The target was an FAD-binding domain-containing protein from Agrococcus. Its site lay mainly on helices near the C-terminal end of the sequence, where a nonpolar surface was bordered by arginines and a few acidic residues. The binding effects described here may be plausible, but they and the structures behind them were computed and not measured.

Target sequence: MHAIVSGAGVAGLALAGRLALDGWSVDVLERAPAPRRAGYLIDFFGLGFDAADRLGVLPALRERAESYPEVRAVDATGRVRSRLPISVVEQAAGGRYLTILRPQIIEALLAALPDGVRMRWGAQIETVHDEGGRVSALLSSGERLEGDVLVGADGVRSRVRQLAWGPHERFVRPVGDLIAAAWTGDDPELAADLGGRVAMQVELDRQLVVAPLGTTGVTGFAVLRGVAERDARAAVVDMGVLGRRAVRSATEPYLDRVAQTVVEPWVRGRIVLLGDAAGAVSLLAGQGASMAIAGAERLAEELAFARHTTDVSRGLAAFEREWRPVLEREQARGRRLAGAFAPHSRIELEAQRAMWRATAIPGVAHVVARAAGGVAKGG

Starting minibinder, 65 residues: MTSEEAKEEFFKAKEKALEELEKDLEEMGYSEEEQRKSIEEAKEFFDVLYEILEEFLEYEERRKQ

A model of the two together, with the target as the first chain:
């Protein structure tokens, strides 16, 4: 059995690894010429944690994880207004919690790929064809690949979805007129001043998170409502002291609309969508990478019994039937929390501040940490 | 901490936070309508957190069996 997987993100690599362990050969196609370095911090836990453990990548993830003792909520002057001890969160999760840059998850997955996986960097799909018994992809190079399944694991702006389902506008649902910016860069002075801690600032229509990466680097993440992408830097600068400092390292930020994807069906013949291509949860729920790994595991499990063409189609249908409700629940949760992460009005901001005050009470911090550690269930 | 203890701690923290919010909004001079809307927003945030807590507690019980 042969799989063509479009996308070398978390979902695509997790699927490729699982299929290869089950005896599949896999071609993984990635448009980028090499793995990206830009990304953002992820709190990695829940279903994806267990799936990563079964995939055998958990030790590599732990080696690459960051360790922060606390998050400090700061105001426009840079003054600390409240604190959430992350070490308490990590302890409450019983070691089933990591803070890690998304590119580091990808590097760990790449390093763990079995021999049955071929990586094809700089590969773009021009057309896809489903001929009933086989599926094929024509690459921009002129090379033609054939397989038993084609998986669109190529993100919110999936090329496979575009080719086989239609234009992105039909499927991508913006959340709250928000954009997100993410970057990494060298800033030893800011890294030192952060003192090993995450700084977070929430204002009307704005959120900024800045964290040190070792002794010399920093990472920044901003969520901005009502701001055009070209104005993102200025919007962060306008947040005050932290924003003005943080943008110094933001030379090539990743910018995108905060969005969920809604697609029905996820399966067309031997073509299936996975991860953000099928159903992005959103940055606001914090579950994207976890859901990507867990979803990949579910798809591989449904395909593990495939012996011929009708078994593949049945497995793909079972994957959508079983995984769609899980994904939709997380999408709904993300929409309900959007106001807490980029409040639009003073009354929303005061409500968000009340929530943070409750999490600063010792007993409540433990409850929130345990809740965050087990967001989704697989059963 | 037992599931029941975790839920009790959550509700205590929620009630305290809502009480403090109501007091702060009154002191800030918000209208009754604005106060009601802010309290409703805070309750919605807590409802989502509680759903997460319930899922976590159910997951942990299943793992132990």
């Amino acid at each position: 059995m042969h799989a063509i997987v479009s996308g070398a993100g978390v979902a695509g690599l997790a699927l490729a690894g699982r299929l290869a362990l089950d005896g599949w050969s896999v071609d993984v196609l990635e448009r980028a010429p090499a793995p990206r370095r830009a990304g953002y911090l992820i709190d990695f836990f829940g279903l994806g944690f267990d799936a990563a453990d079964r995939l055998g990548v958990l030790p590599a993830l732990r080696e690459r994880a960051e360790s922060y003792p606390e998050v400090r909520a700061v105001d426009a002057t840079g003054r600390v207004r409240s604190r959430l001890p992350i070490s308490v969160v990590e302890q409450a999760a019983g070691g089933r919690y990591l803070t890690i840059l998304r590119p580091q998850i990808i590097e760990a997955l790449l390093a763990a790929l079995p021999d049955g996986v071929r990586m094809r960097w700089g590969a773009q799909i021009e057309t896809v064809h489903d001929e009933g018994g086989r599926v094929s992809a024509l690459l921009s190079s002129g090379e033609r690949l054939e397989g038993d399944v084609l998986v669109g694991a190529d993100g919110v702006r999936s090329r496979v979805r575009q080719l086989a389902w239609g234009p992105h506008e039909r499927f991508v649902r913006p959340v709250g007129d928000l954009i997100a910016a993410a970057w990494t860069g060298d800033d030893p002075e800011l890294a030192a001043d952060l003192g090993g801690r995450v700084a977070m600032q929430v204002e009307l229509d704005r959120q900024l998170v800045v964290a040190p990466l070792g002794t010399t680097g920093v990472t920044g993440f901003a969520v901005l409502r009502g701001v055009a992408e070209r104005d993102a830097r200025a919007a962060v600068v306008d947040m005050g002291v932290l924003g003005r400092r943080a943008v110094r390292s933001a030379t090539e930020p990743y910018l995108d609309r905060v969005a969920q994807t809604v697609v029905e069906p996820w399966v067309r013949g031997r073509i299936v969508l996975l991860g953000d291509a099928a159903g992005a949860v959103s940055l606001l729920a914090g579950q994207g990478a976890s859901m990507a790994i867990a979803g990949a595991e579910r798809l591989a499990e449904e395909l593990a019994f495939a012996r011929h063409t009708t078994d593949v189609s049945r497995g793909l249908a079972a994957f959508e039937r079983e995984w769609r409700p899980v994904l939709e629940r997380e999408q709904a949760r993300g929409r309900r929390l959007a106001g807490a992460f980029a409040p639009h009005s003073r009354i929303e901001l005061e409500a968000q501040r009340a929530m943070w005050r409750a999490t600063a009470i010792p007993g409540v911090a433990h409850v929130v940490a345990r809740a965050a550690g087990g967001v989704a269930k697989g059963g | 901490m037992t599931s029941e203890e975790a839920k009790e701690e959550f509700f205590k923290a929620k009630e305290k936070a809502l009480e403090e919010l109501e007091k702060d909004l009154e002191e800030m001079g918000y209208s009754e309508e604005e106060q009601r809307k802010s309290i409703e927003e805070a309750k919605e945030f807590f409802d989502v957190l509680y759903e997460i807590l319930e899922e976590f507690l159910e997951y942990e019980e299943r793992r132990k069996q």

The binder met the site with two helices, the second supplying most of the contacts. Each round applied one or more swaps to the running best, initially the starting design.

Round 1 combined K16Y in the first helix with S38V and V48Q in the second, and this form was predicted to perform worse against the target than the running best. Binder K16 had rested on target I361, S38 had hydrogen-bonded to the backbone of target I347, and V48 had lain against target R333, R336 and L337. The variant could not be placed reliably. Losing the serine hydroxyl or putting a polar amide at a packed position could have been costly, but the swaps were not separated, and none was kept.

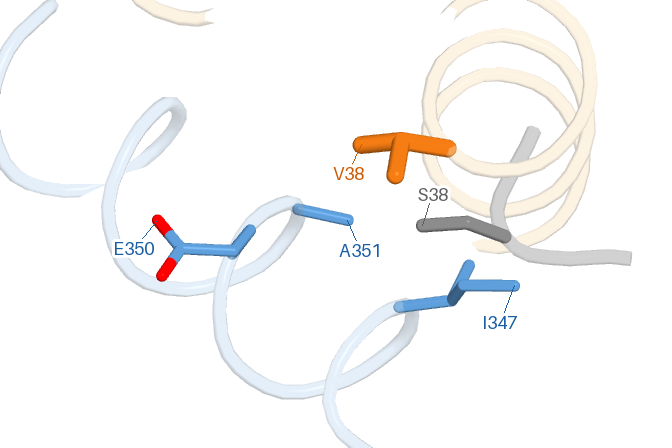
S38V near target I347, E350 and A351, with the old side chain in gray, the new one in orange and target residues in blue. Dashes in these pictures mark polar contacts in a single prediction; some don't hold up in repeat predictions, and the text doesn't count them.

Round 2 made I52M in the second helix, and the predicted outcome for engagement of the target was essentially no change. Isoleucine had contacted target R333, A371 and V375, and methionine kept R333 and A371 while exchanging V375 for A372. One nonpolar side chain apparently stood in for another of similar volume. The starting design remained the running best.

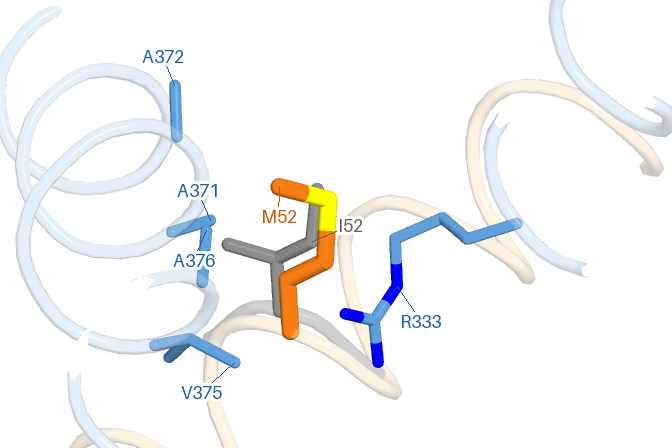
I52M with target R333, A371, A372 and V375.

When Y30F, in the loop between the binder's helices, was modeled in round 3, the complex was stabilized. Tyrosine had only grazed target R346, I347 and E350, whereas phenylalanine settled against R346 and I347. Elsewhere, binder F10 gained contact with target V364. Removing the hydroxyl probably let the ring sit closer to the isoleucine and the hydrocarbon part of the arginine. Y30F was carried forward.

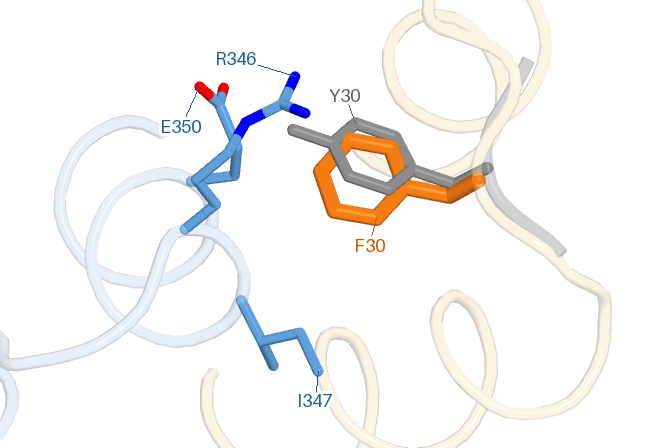
Y30F beside target R346, I347 and E350.

Round 4 introduced Y59K late in the second helix, and the computed interaction lost a great deal of strength against the running best. The tyrosine had lain on target G46, L47 and D50 and hydrogen-bonded to D50. No dependable arrangement emerged for the lysine variant. Although lysine could in principle pair with that aspartate, its flexible chain seemed a poor substitute for a broad ring with a fixed hydroxyl.

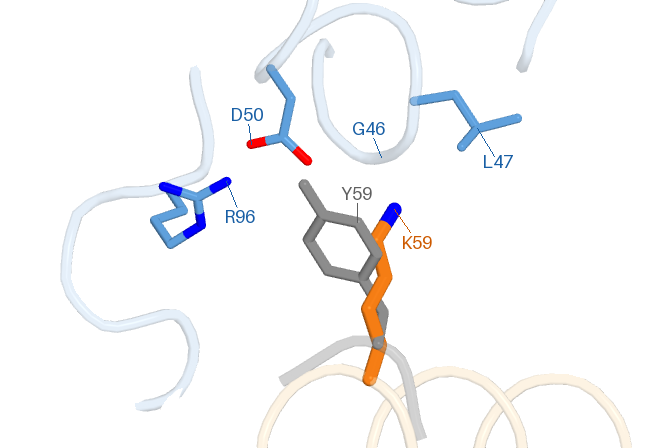
Y59K with target G46, L47, D50 and R96.

In round 5, K16S in the first helix was a large step backward in predicted binding. The lysine had no persistent target contact in the running best, and the variant's placement was uncertain, so the contacts did not explain the loss. Serine favors helices less than lysine does, which left an effect on the binder's own fold as one possibility.

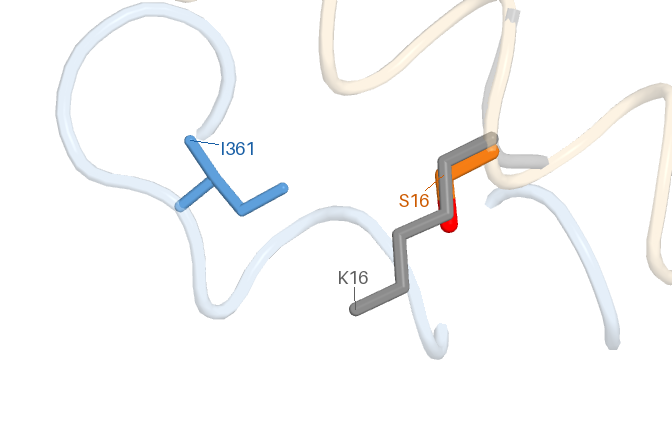
K16S near target I361.

With E51I in the second helix, tested in round 6, modeled binding suffered severely. The glutamate had formed a salt bridge with target R336, which isoleucine cannot make. The variant had no well-defined position on the target, but the result suggested that this arginine-rich edge needed an acidic partner more than added nonpolar surface.

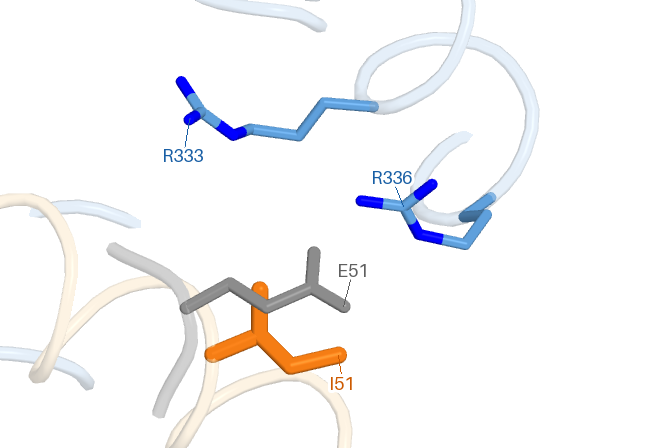
E51I beside target R333 and R336.

Round 7 placed F10W in the first helix, and this form was predicted to perform far worse than the running best. Phenylalanine had rested on V364 in a target loop, while the tryptophan variant yielded no trustworthy complex. Aromatic character alone was evidently insufficient, perhaps because the larger indole did not fit against that loop or within the binder.

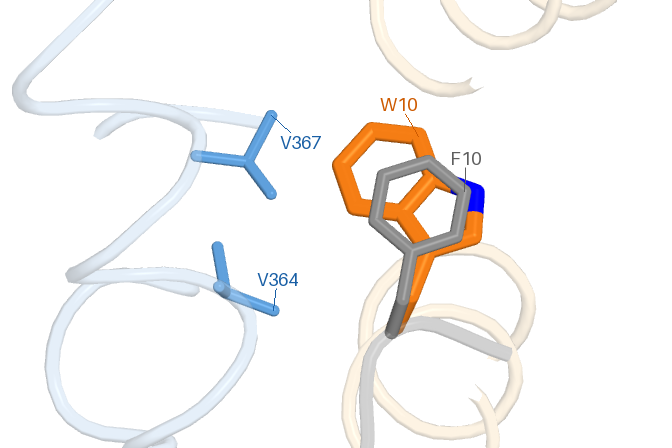
F10W with target V364 and V367.

Round 8 tested F56L in the second helix, and the computed outcome for engagement was a loss. The ring had contacted target H366 and R370, and the leucine variant could not be positioned with confidence. A smaller, branched side chain may have lacked the flat face that suits packing against histidine and arginine.

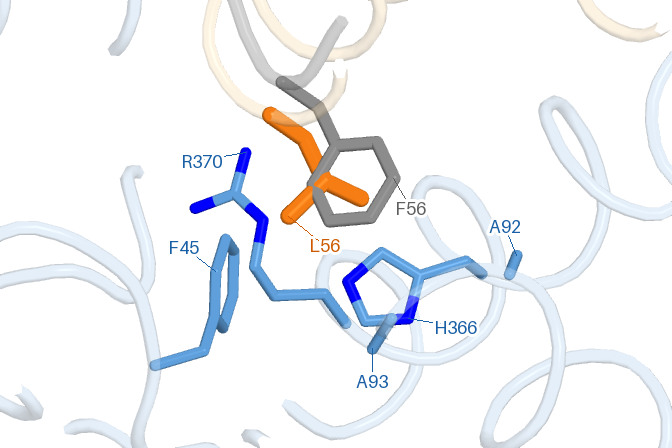
F56L among target F45, A92, A93, H366 and R370.

When A42F was modeled in round 9, the complex was strongly destabilized. This alanine in the binder's second helix had sat directly against target A351. Facing alanines allow helices to approach closely, so a phenyl ring probably had no room, although no reliable structure was available to show a clash. The running best still carried Y30F alone.

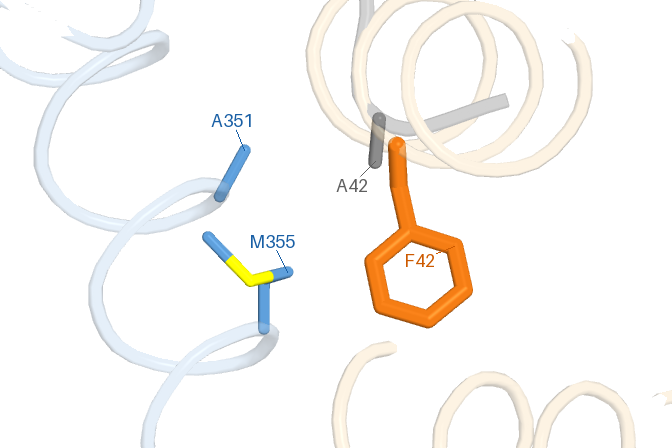
A42F near target A351 and M355.

Round 10 combined E41I, F45Y and E55D in the second helix, and the predicted interaction gained greatly in strength over the running best. Binder E41 had contacted target E348 and A351, bringing like charges together. Isoleucine kept those contacts without the charge and also reached target I347. Binder Y45 retained the ring's seat among target L337, G339, A340, A351, Q352 and M355, and added a hydrogen bond to the A340 backbone. Binder D55 preserved the salt bridge to target R333 and formed another to R329, though it stayed near the acidic E330.

In addition, binder F30 gained contact with target E350, and binder E51 gained a backbone hydrogen bond with target R333. Reduced repulsion, extra hydrogen bonding and better charge pairing could all have contributed, but no swap was isolated. All three were carried forward.

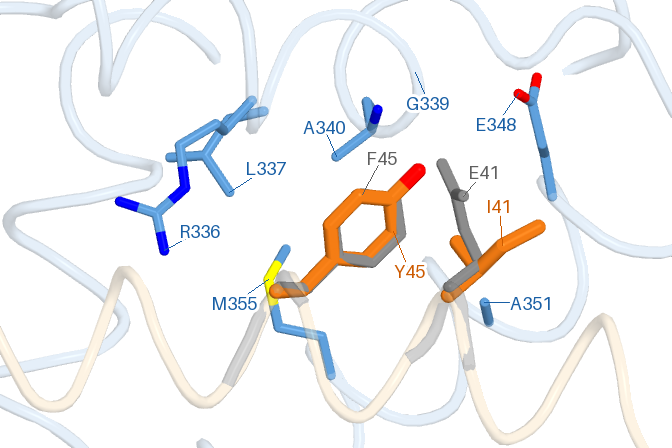
F45Y and E41I with target L337, G339, A340, E348, A351 and M355.

In round 11, L53R in the second helix was a step backward from the running best in terms of predicted binding. Arginine kept the leucine's contact with target V367 and extended to R370, placing positive charges side by side. Other contacts shifted: binder A6 and F10 gained target H366 and V367, respectively, while binder Y45 and L49 lost target G339 and V368. Repulsion and disturbed packing plausibly outweighed the additions, and leucine was retained.

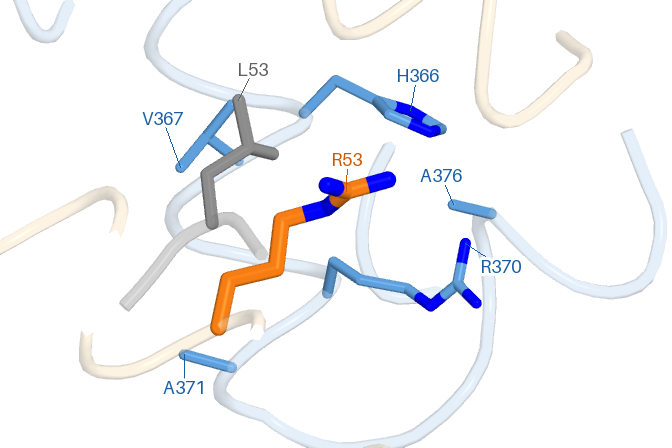
L53R beside target H366, V367, R370 and A371.

Round 12 brought F46A, D55P and F56W into the second helix, and computed binding suffered badly. Binder F46 had covered target M355 and A358, whereas alanine scarcely reached M355. Proline gave up the salt bridges to target R329 and R333 and may have distorted the helix. Binder F56 had by then only brushed target A92, A93 and R370, and tryptophan lay against the target's own F45. Binder Y59 gained target R96, but binder L49 lost target M355 and V368, and binder I52 lost target R333. The pattern suggested a loosened central interface, with no single swap identifiable as the cause.

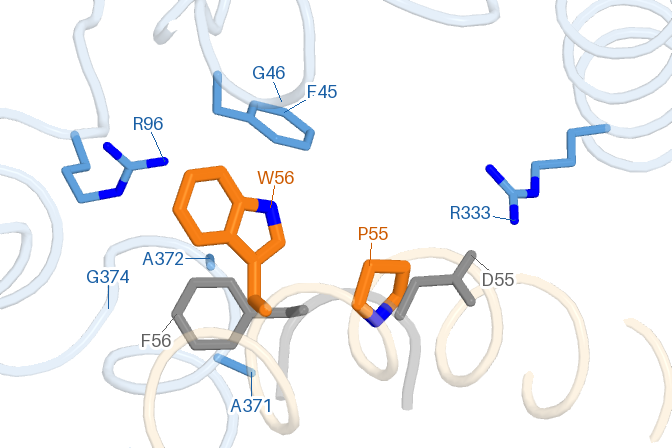
F56W and D55P with target F45, G46, R96, R333 and A371.

Round 13 joined E9A and M28L in the first helix with I52W in the second, and this form was predicted to perform on a par with the running best. Binder position 9 remained marginal, skimming target G363 in place of P362 and V364, and leucine kept the methionine's contact with target E350. Tryptophan retained target R333, added L337 and A371, and hydrogen-bonded to E330, while the backbone hydrogen bond between binder E51 and target R333 disappeared. Gains and losses may have canceled, and the swaps were not kept.

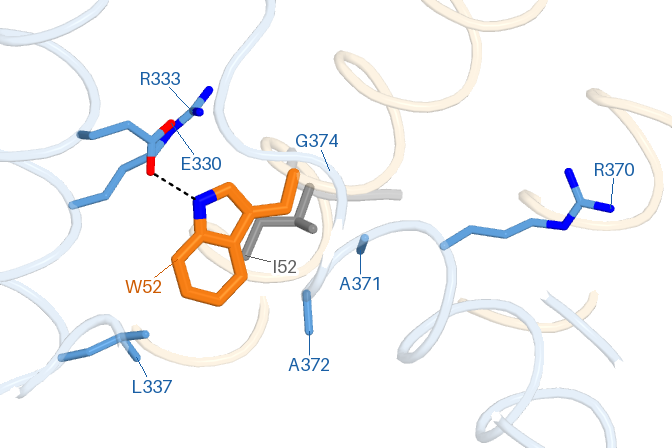
I52W among target E330, R333, L337 and A371.

The best design overall came from round 10 and carried Y30F, E41I, F45Y and E55D. Its interface was modeled with confidence, and it was predicted to bind far better than the start.

Final sequence: MTSEEAKEEFFKAKEKALEELEKDLEEMGFSEEEQRKSIEIAKEYFDVLYEILEDFLEYEERRKQ

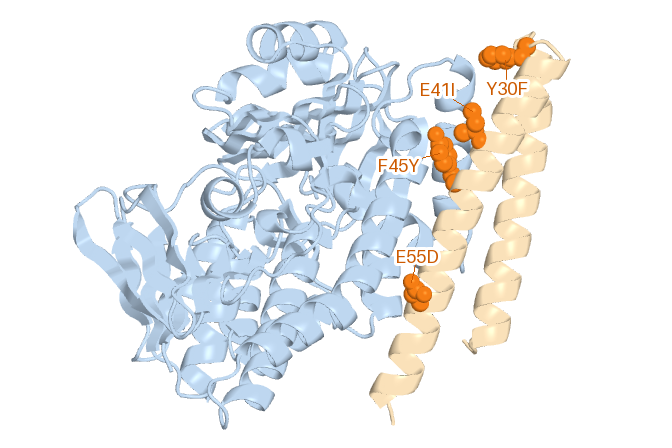
The whole final complex, with the target in pale blue, the binder in pale orange and the side chains that differ from the start as orange spheres.

Overall, the predictions favored a binder whose second helix laid Y45, F46, V48, L49 and L53 across the target surface around L337, M355 and V367, with a small residue at binder position 42 facing target A351. They favored acidic side chains at binder positions 51 and 55 opposite target R329, R333 and R336, and tyrosine at 59 beside target D50. Within the binder, phenylalanine was preferred to tyrosine at 30, tryptophan at 10 and leucine at 56. Isoleucine at 41, tyrosine at 45 and aspartate at 55 were supported as a set, while position 52 appeared to tolerate other large nonpolar side chains. The predictions argued against bulk at 42, positive charge at 53 or 59, loss of the acid at 51 and serine in place of lysine at 16. Less certainly, because these swaps came in groups, they also disfavored removing the hydroxyl at 38, trimming the ring at 46, making 48 polar or putting proline in the second helix.